# Minibinder edits against PhoU

The target was the phosphate-specific transport system accessory protein PhoU from Chloroflexota, or possibly one domain of it. Its binding site was largely helical, with adjoining loops, and mixed hydrophobic side chains with charged ones.

Target sequence: MHNISPRETFDRALQQLLDEVMILGSMVEQAVIEAVDSLKRRDFEASKRIYQNDKLVNLKRYEIEQKCLTLIATQQPMARDLRLLAAILEIITELERIGDYAKGIARINLLIGEEPLVKPLIDIPRMAEIGLDMLRRSLTAFMNRDAAEARIIPDSDDEIDNLYNQVYTELLEIIIKDPSVVDRANHLLWAAHNLERMADRVTNICERIVFVQTGEILEMDQSDDELIIGDKKI

Starting minibinder, 85 residues: FMVLLIKKLRELVKQGDDKVVLKILYFVNRRVKERGEATDEQKAEIKKLIKEQKKKVREAAKANGNDDDDALESFFKAFGGDDDD

Backbone model:
């Protein structure tokens, strides 16, 4: 027997697909880093580039999607492999959404324009640090099939939620003292909101990692079914 | 490509009541709606497969004592959307 087995051929294609998911993850991670940095430094040329480059994220996602569906259509994946392929489709969708949030932050810098920021950026860069750590860990956990780590990563969402609430409170106080800055204050709140939403996307990625390992579909916050049925996740 | 994908999805539906197959069917259904890459007949076949697999998943849940499970209905709502019409 001198042939590569059909299983080896599938495993090579699947690994290649996983490597491309990691490339997409790196593109999105870099977009978030640069978007927050461009806002902090008031670098409008960087913001324009980040905004325009989101189409490259979208194109990469479409390429991975097509390869994934091609494997499903042409191969005989075993049940665990099919779970992994389904998770890839869902994870690349979440990564594209994170790319959209980076684009949103870059746009916010452009919308504020030459006007000064209403407050120093302290909490927003910290939210980005935490969210990026969550994202990096989730992608590493995905590659390593590490469901235990995937269950832990969402705990950091509480810190991001706390920082969002701090930003909200501080901006509200600023508006009360000087209502003329309401539009600029709202732009910064929207930047913080995009980072809070990024953390939600990472939590969804973690749910998919657990599903691949266990076959179970879990909600990482199971303490209140109202959040799913009666309330939006706000 | 769509002919081959639908043939495979039909085979997977015939194999059982797997929620994974239903997730893939929902993903494909959204893709063909958004991208215009499928004929009306192909779109209808995908929706038919979704209804078939959804029924199988519900029946398997009842057989295992999981009927009335809010988690299963949340799954359908999260991925199914307008296909529940």
């Amino acid at each position: 027997m001198h042939n590569i087995s059909p299983r080896e051929t599938f495993d090579r294609a699947l690994q290649q697909l996983l490597d491309e998911v990691m490339i997409l993850g790196s593109m999105v991670e870099q977009a978030v880093i640069e978007a927050v940095d461009s806002l902090k430094r008031r670098d409008f040329e960087a913001s324009k580039r980040i905004y325009q480059n989101d189409k490259l994220v979208n194109l990469k996602r479409y390429e991975i999607e097509q390869k994934c569906l091609t494997l499903i259509a042409t191969q005989q994946p075993m049940a665990r492999d099919l779970r992994l392929l389904a998770a890839i489709l869902e994870i690349i969708t979440e990564l594209e959404r994170i790319g959209d949030y980076a684009k949103g932050i870059a746009r916010i810098n452009l919308l504020i324009g030459e006007e000064p920021l209403v407050k120093p950026l302290i909490d927003i860069p910290r939210m980005a640090e935490i969210g990026l750590d969550m994202l990096r860990r989730s992608l590493t956990a995905f590659m390593n099939r590490d469901a235990a780590e995937a269950r832990i990563i969402p705990d950091s969402d509480d810190e991001i939620d706390n920082l969002y609430n701090q930003v909200y409170t501080e901006l509200l106080e600023i508006i009360i003292k000087d209502p003329s800055v309401v539009d600029r204050a709202n732009h910064l709140l929207w930047a913080a909101h995009n980072l809070e939403r990024m953390a939600d996307r990472v939590t969804n990625i973690c749910e998919r990692i657990v599903f691949v390992q266990t076959g179970e579909i879990l909600e990482m916050d199971q303490s209140d079914d109202e959040l799913i049925i009666g309330d939006k996740k706000i | 490509f769509m002919v081959l994908l639908i043939k495979k999805l039909r085979e997977l539906v015939k194999q059982g009541d797997d929620k994974v197959v239903l997730k893939i069917l929902y993903f494909v259904n959204r893709r063909v709606k958004e991208r215009g890459e499928a004929t009306d007949e192909q779109k209808a076949e995908i929706k038919k497969l979704i209804k078939e697999q959804k029924k199988k998943v519900r029946e398997a849940a009842k057989a295992n004592g999981n009927d009335d499970d809010d988690a299963l209905e949340s799954f359908f709502k999260a991925f199914g959307g307008d296909d529940d019409d």

The site took in target residues from Arg61 to Thr93 and from Arg208 to Glu219. Each trial edited the best design so far, called the template, and was compared with it. All structures and outcomes here were computed predictions, not laboratory measurements.

## Trial 1: R31D

Arg31, in the binder's second helix, lay against target Glu65 and Leu69, with a salt bridge to Glu65 and a hydrogen bond to Gln66. The predicted consequence of R31D for complex formation was a loss. The variant could not be placed reliably on the target, but an acid so near Glu65 would plausibly be repelled.

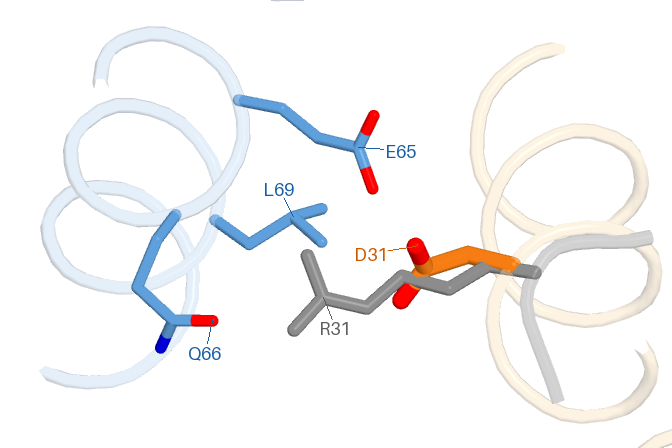
R31D laid onto the earlier pose, with the old side chain gray, the new one orange, and target Glu65, Gln66 and Leu69 blue. Throughout, dashed lines are the polar contacts of just the one model drawn; the description keeps to bonds found in a majority of the models.

## Trial 2: F1D

Phe1, at the binder's N-terminus, rested on target Gln66, Leu69 and Thr70. With F1D in the binder, predicted affinity held about steady. Asp1 made no lasting contact, and binder Leu4 lost touch with target Ala73, suggesting that this terminal packing contributed little.

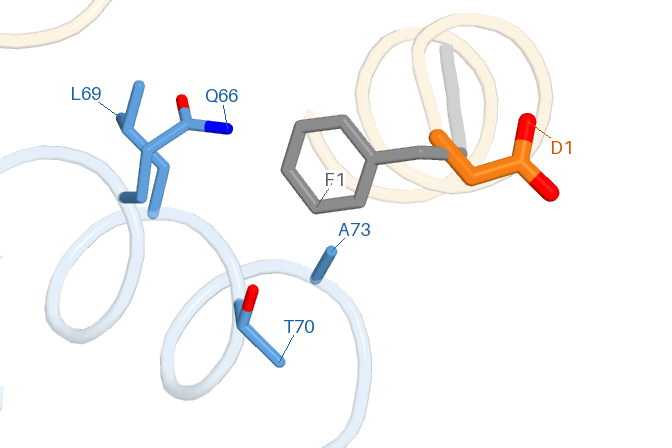
F1D with target Gln66, Leu69, Thr70 and Ala73.

## Trial 3: V28E

Binder Val28, in the second helix, only grazed target Leu69. The V28E variant's modelled grip was looser than the template's. No dependable pose emerged, though a carboxylate beside a leucine may have given up water without gaining a polar partner.

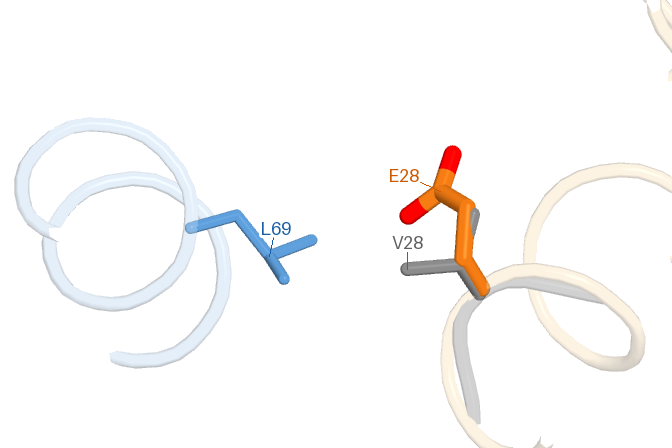
V28E laid onto the earlier pose, with target Leu69.

## Trial 4: L5Y

Leu5, in the binder's first helix, sat against target Ala73. The L5Y variant was predicted to bind far worse. Its placement was uncertain, so the cause could only be inferred: tyrosine's long, rigid side chain may not have fitted where leucine met the target helix.

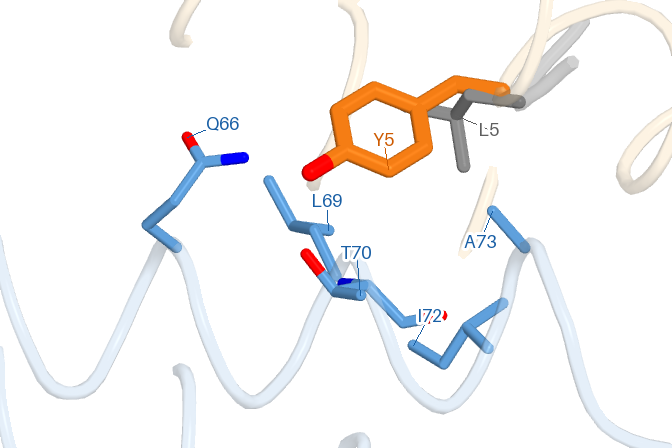
L5Y laid onto the earlier pose, with target Leu69, Thr70, Ile72 and Ala73.

## Trial 5: F27Y/D69E

Binder Phe27, in the second helix, contacted target Glu65 and Leu89, while binder Asp69, in the fourth, had no regular partner on the target. For complex formation, the predicted result of F27Y/D69E was a large gain, and the variant became the template.

Tyr27 kept the ring's contacts and added hydrogen bonds to target Arg61 and Glu65, whereas binder Glu69 remained unengaged. The pose shifted, and binder Phe79 left target Glu90. A hydroxyl able to pair with charged neighbors offered a plausible explanation, but neither edit was tested alone, so neither could be given the credit.

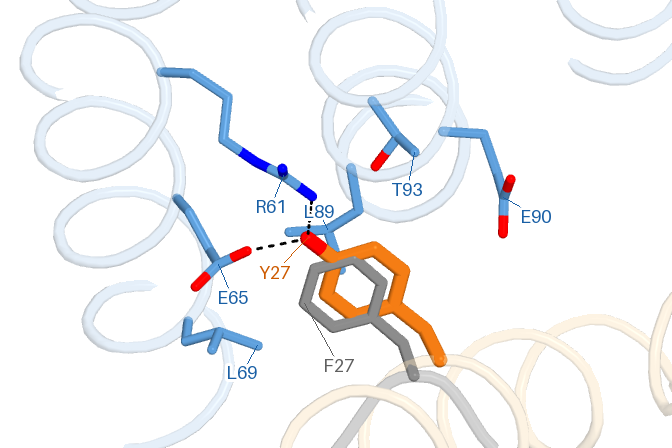
F27Y with target Arg61, Glu65 and Leu89.

## Trial 6: V20R

Val20, in the binder's second helix, nestled among target Leu82, Arg83 and Phe211. When V20R went into the binder, predicted affinity fell sharply. In a shifted pose, Arg20 still met Leu82 and Arg83 but lost Phe211, and its positive charge lay close to that of Arg83. Repulsion and added bulk probably both counted against it.

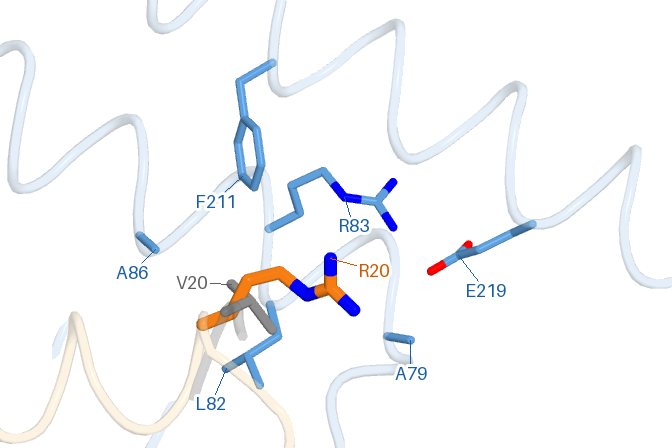
V20R with target Leu82, Arg83, Ala86 and Phe211.

## Trial 7: F1Y

In this template, binder Phe1 leaned on target Leu69 and Thr70. The F1Y variant's computed grip was about as tight as before. The pose moved and Tyr1 retained only Leu69. Since aspartate had also been tolerated, the terminal side chain seemed to matter little.

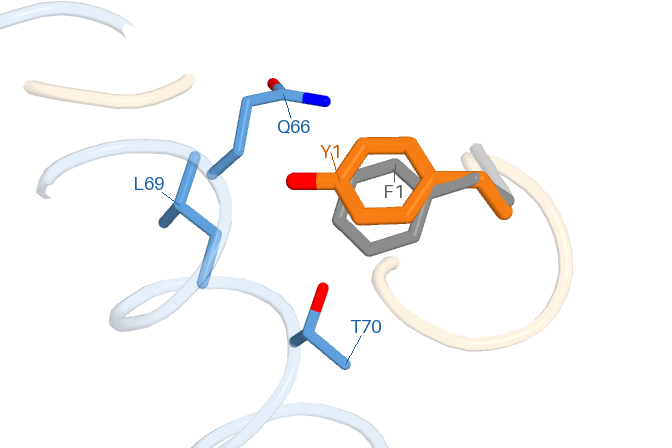
F1Y with target Gln66, Leu69 and Thr70.

## Trial 8: Y27R

Binder Tyr27 hydrogen-bonded to target Arg61 and Glu65 and lay against Glu65 and Leu89. The Y27R variant was expected to bind about as well as the template.

Arg27 kept only the Leu89 contact. As the pose shifted, binder Arg31 gained packing and a hydrogen bond with target Tyr62, and binder Lys23 settled against target Glu90, while binder Arg35 lost its salt bridge to Glu65. The gains may have offset the losses, so tyrosine's hydrogen bonds appeared replaceable.

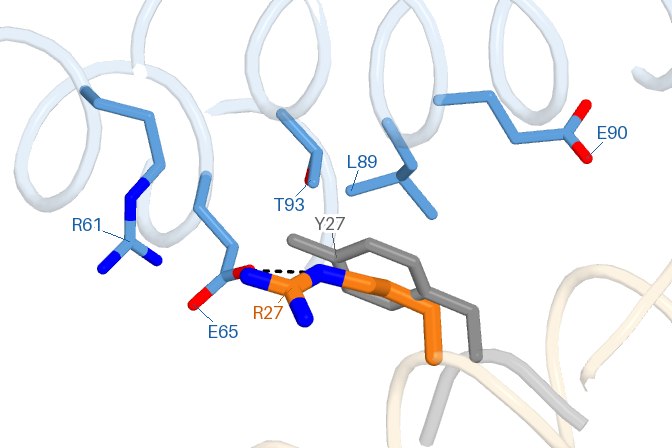
Y27R with target Arg61, Glu65, Leu89 and Glu90.

## Trial 9: Y27W

The template still had Tyr27, spanning target Arg61, Glu65 and Leu89. The computed effect of Y27W on complex formation was a large loss. Trp27 contacted target Glu65, Leu69 and Leu89 and hydrogen-bonded to Thr93 and the Leu89 backbone, in place of the bonds to Arg61 and Glu65. These contacts did not explain so large a drop, although the broad, rigid indole may have fitted less easily than tyrosine or flexible arginine.

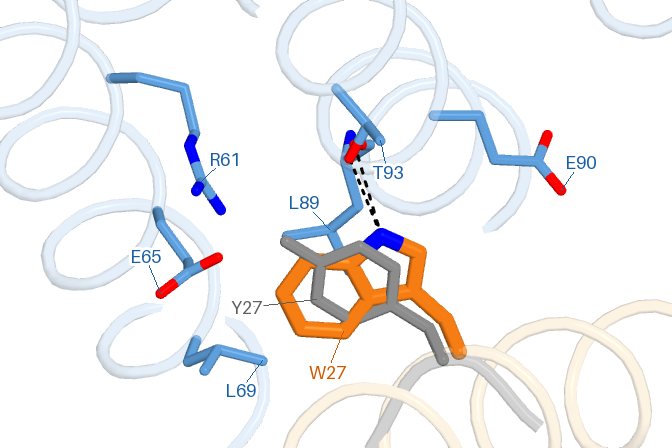
Y27W with target Arg61, Glu65, Leu69, Leu89 and Thr93.

## Trial 10: R30P/A71T

Neither Arg30, in the binder's second helix, nor Ala71, in its fourth, touched the target consistently. With R30P/A71T in place, predicted affinity dropped steeply, and no trustworthy pose was found. Proline lacks the backbone NH needed for helical hydrogen bonding and may have distorted the main interface helix. Threonine also suits helices less than alanine does, and the two effects could not be separated.

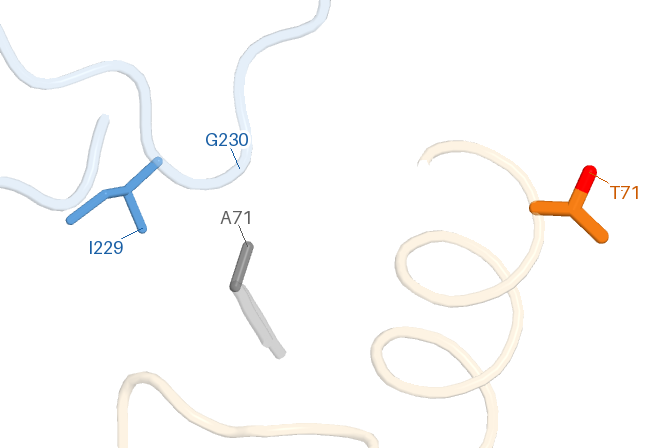
A71T laid onto the earlier pose, with target Ile229 and Gly230.

## Trial 11: V20A

Binder Val20 sat against target Leu82, Arg83 and Phe211. The V20A variant's predicted grip was tighter, and the edit was carried forward. Ala20 kept the same partners, while binder Lys19 reached target Phe211 and binder Lys23 reached target Ala86. The smaller side chain probably let the helix settle closer, and alanine's preference for helices may have helped.

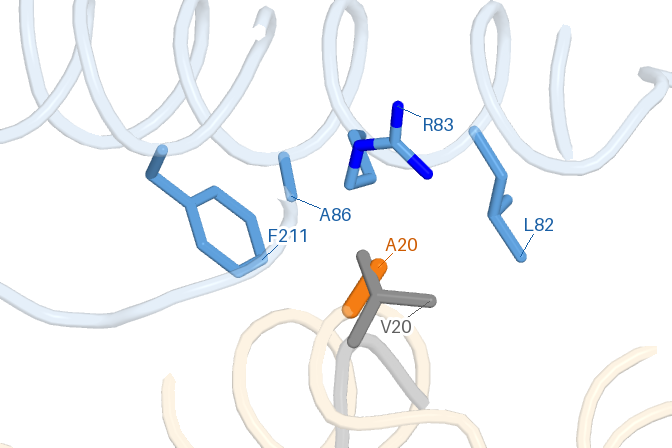
V20A with target Leu82, Arg83, Ala86 and Phe211.

## Trial 12: S74R

Ser74, in the binder's fourth helix, made only glancing contact with target Glu219. The S74R variant was predicted to bind about the same. Arg74 formed no stable contact despite the nearby acid, perhaps because a flexible side chain at the rim was as well served by water.

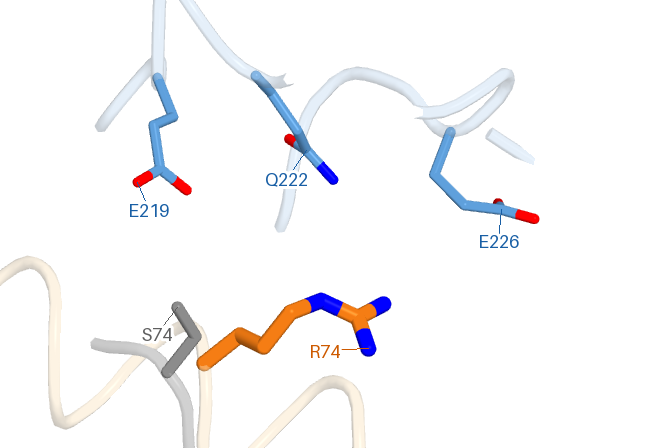
S74R with target Glu219, Gln222 and Glu226.

## Trial 13: A20Y

Binder Ala20 fitted against target Leu82, Arg83 and Phe211. For complex formation, A20Y meant a predicted loss.

Tyr20 contacted target Arg83, Phe211 and Gly215, hydrogen-bonding to Arg83 and to the backbone of the other two. It lost Leu82, however, and binder Lys19 came off Phe211. Taken with the arginine and alanine variants, this suggested that small size mattered more here than added hydrogen bonds.

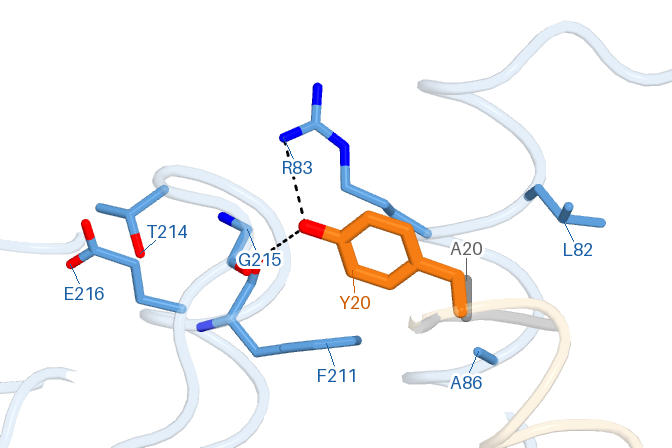
A20Y with target Leu82, Arg83, Phe211 and Gly215.

## Trial 14: R31I

Binder Arg31 lay along target Glu65 and Leu69, pairing with the charge of Glu65 and hydrogen-bonding to Gln66. When R31I was introduced, computed affinity stayed about level. Ile31 merely brushed Glu65 and Leu69, and binder Asp17 gained a contact with target Ala79. The salt bridge therefore appeared dispensable.

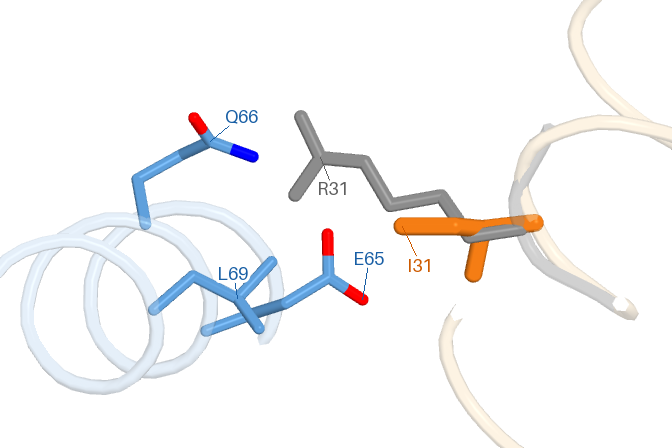
R31I with target Glu65, Gln66 and Leu69.

## Trial 15: R31M

The template retained Arg31 and its contacts with target Glu65, Gln66 and Leu69. The R31M variant's modelled grip was much the same as before. Met31 rested on Leu69, and binder Asp17 again met target Ala79. With both neutral replacements tolerated, the earlier loss with aspartate more likely reflected its negative charge or poor helix propensity than the removal of arginine.

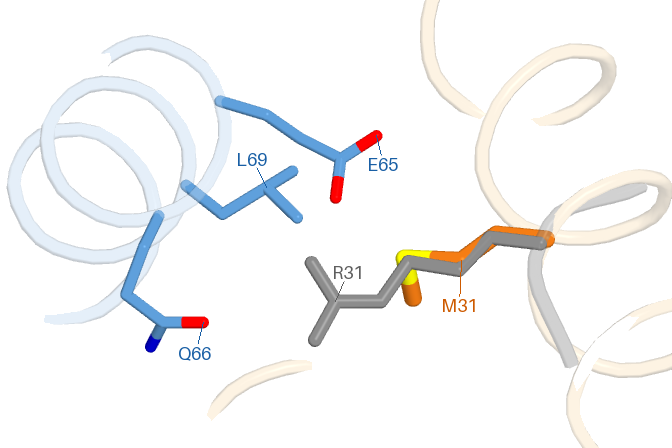
R31M with target Glu65, Gln66 and Leu69.

## Trial 16: K23A

Lys23, in the binder's second helix, contacted target Ala86, Phe211 and Ile217 and formed a salt bridge with Glu90, close to the positive charge of Arg208. The K23A variant was predicted to bind better and became the template.

Ala23 only skimmed Ala86. Binder Arg30 took over the salt bridge to Glu90, binder Lys19 hydrogen-bonded to the backbone of target Gly215, and binder Phe75 met Phe211. In exchange, binder Lys19 and Ala20 lost Phe211, and binder Ile24 lost target Leu82. Removing the lysine probably relieved crowding and repulsion near Arg208 while still leaving Glu90 with a partner.

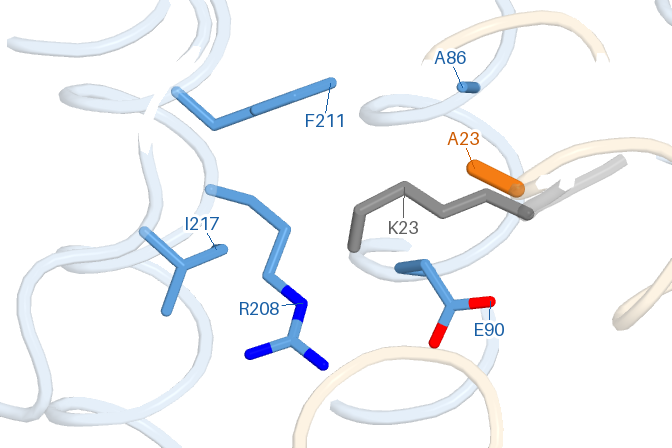
K23A with target Ala86, Glu90, Arg208, Phe211 and Ile217.

## Trial 17: A78G

Ala78, in the binder's fourth helix, touched target Ile217 and hydrogen-bonded through its backbone to target Arg208. The predicted consequence of A78G for complex formation was a loss.

Gly78 made only faint contact with target Glu90 and Arg208, and binder Phe79 lost target Phe211 and Ile217. Binder Lys19 moved onto those two residues and gave up its salt bridge to target Glu216, while binder Arg30 came near the like charge of target Arg97. Losing the methyl group and loosening the backbone may have unseated this end of the helix.

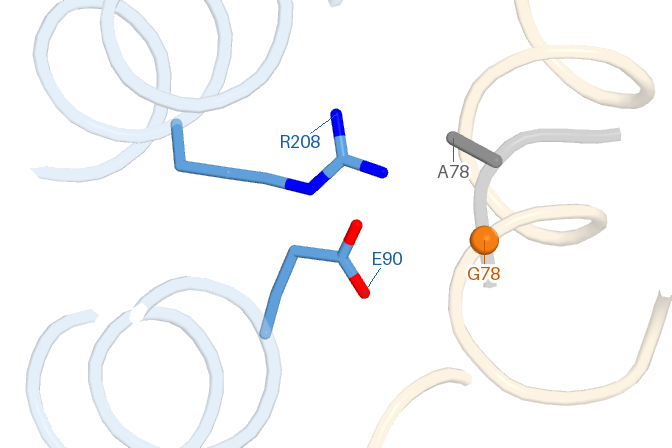
A78G with target Glu90 and Arg208, the old binder laid onto the new pose.

## Trial 18: K19R

Lys19, in the binder's second helix, held a target loop through a hydrogen bond to the Gly215 backbone and a salt bridge to Glu216. With K19R in the binder, predicted affinity fell greatly. The binder adopted a different pose, in which Arg19 had no persistent contact. Positive charge alone was apparently not enough, and the wider guanidinium group may not have fitted the loop as lysine's amine did.

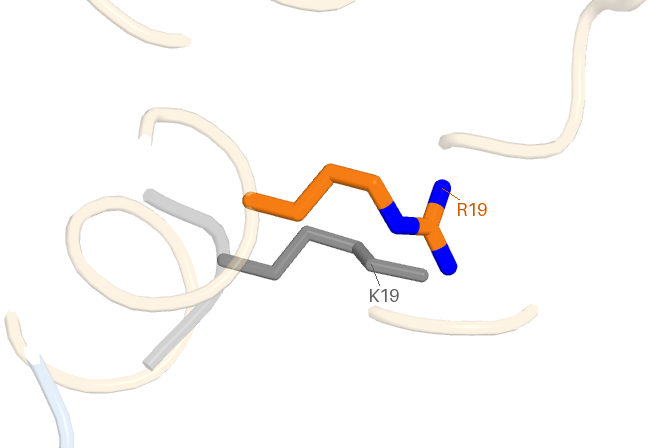
K19R, with the old binder laid onto the new pose and no target residue near enough to draw.

## The design with V20A/K23A/F27Y/D69E

The best design overall carried V20A/K23A/F27Y/D69E. It was predicted to bind far better than the starting minibinder, and its interface was modelled with confidence.

Final sequence: FMVLLIKKLRELVKQGDDKAVLAILYYVNRRVKERGEATDEQKAEIKKLIKEQKKKVREAAKANGNDDEDALESFFKAFGGDDDD

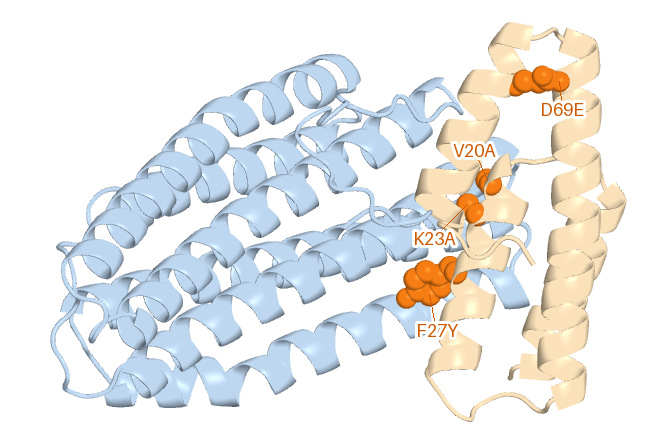
The whole final complex, with the target pale blue, the binder pale orange and the side chains that differ from the start as orange spheres.

## What PhoU wanted from a binder

The predictions favored a second helix that could lie close to the target. That meant alanine at binder positions 20 and 23, facing target Leu82, Arg83 and Ala86, beside a hydrophobic Ile24 on target Ile72 and Ala86. Binder Tyr27, which arrived together with D69E, joined packing on target Leu89 to hydrogen bonds with Arg61 and Glu65, though arginine did about as well. Binder Lys19 and Arg30 paired with target Glu216 and Glu90, respectively.

On either side, the predictions favored keeping binder Leu5 against target Ala73 and binder Ala78 against target Ile217. Binder Lys8 bonded to the target's Gln75–Gln76 loop, and binder Phe75 and Phe79 covered target Phe211, but these, like Ile24, were never varied. Binder positions 1 and 74 tolerated what was tried, and position 31 accepted arginine or a hydrophobic side chain.

The predictions disfavored acids at binder positions 28 and 31, large side chains at 20, lysine at 23, tyrosine at 5, tryptophan at 27, arginine at 19 and glycine at 78. Proline at 30 was also suspect, although it was tested only alongside A71T. Overall, they favored close fit, intact helices and separation of like charges over simply adding contacts.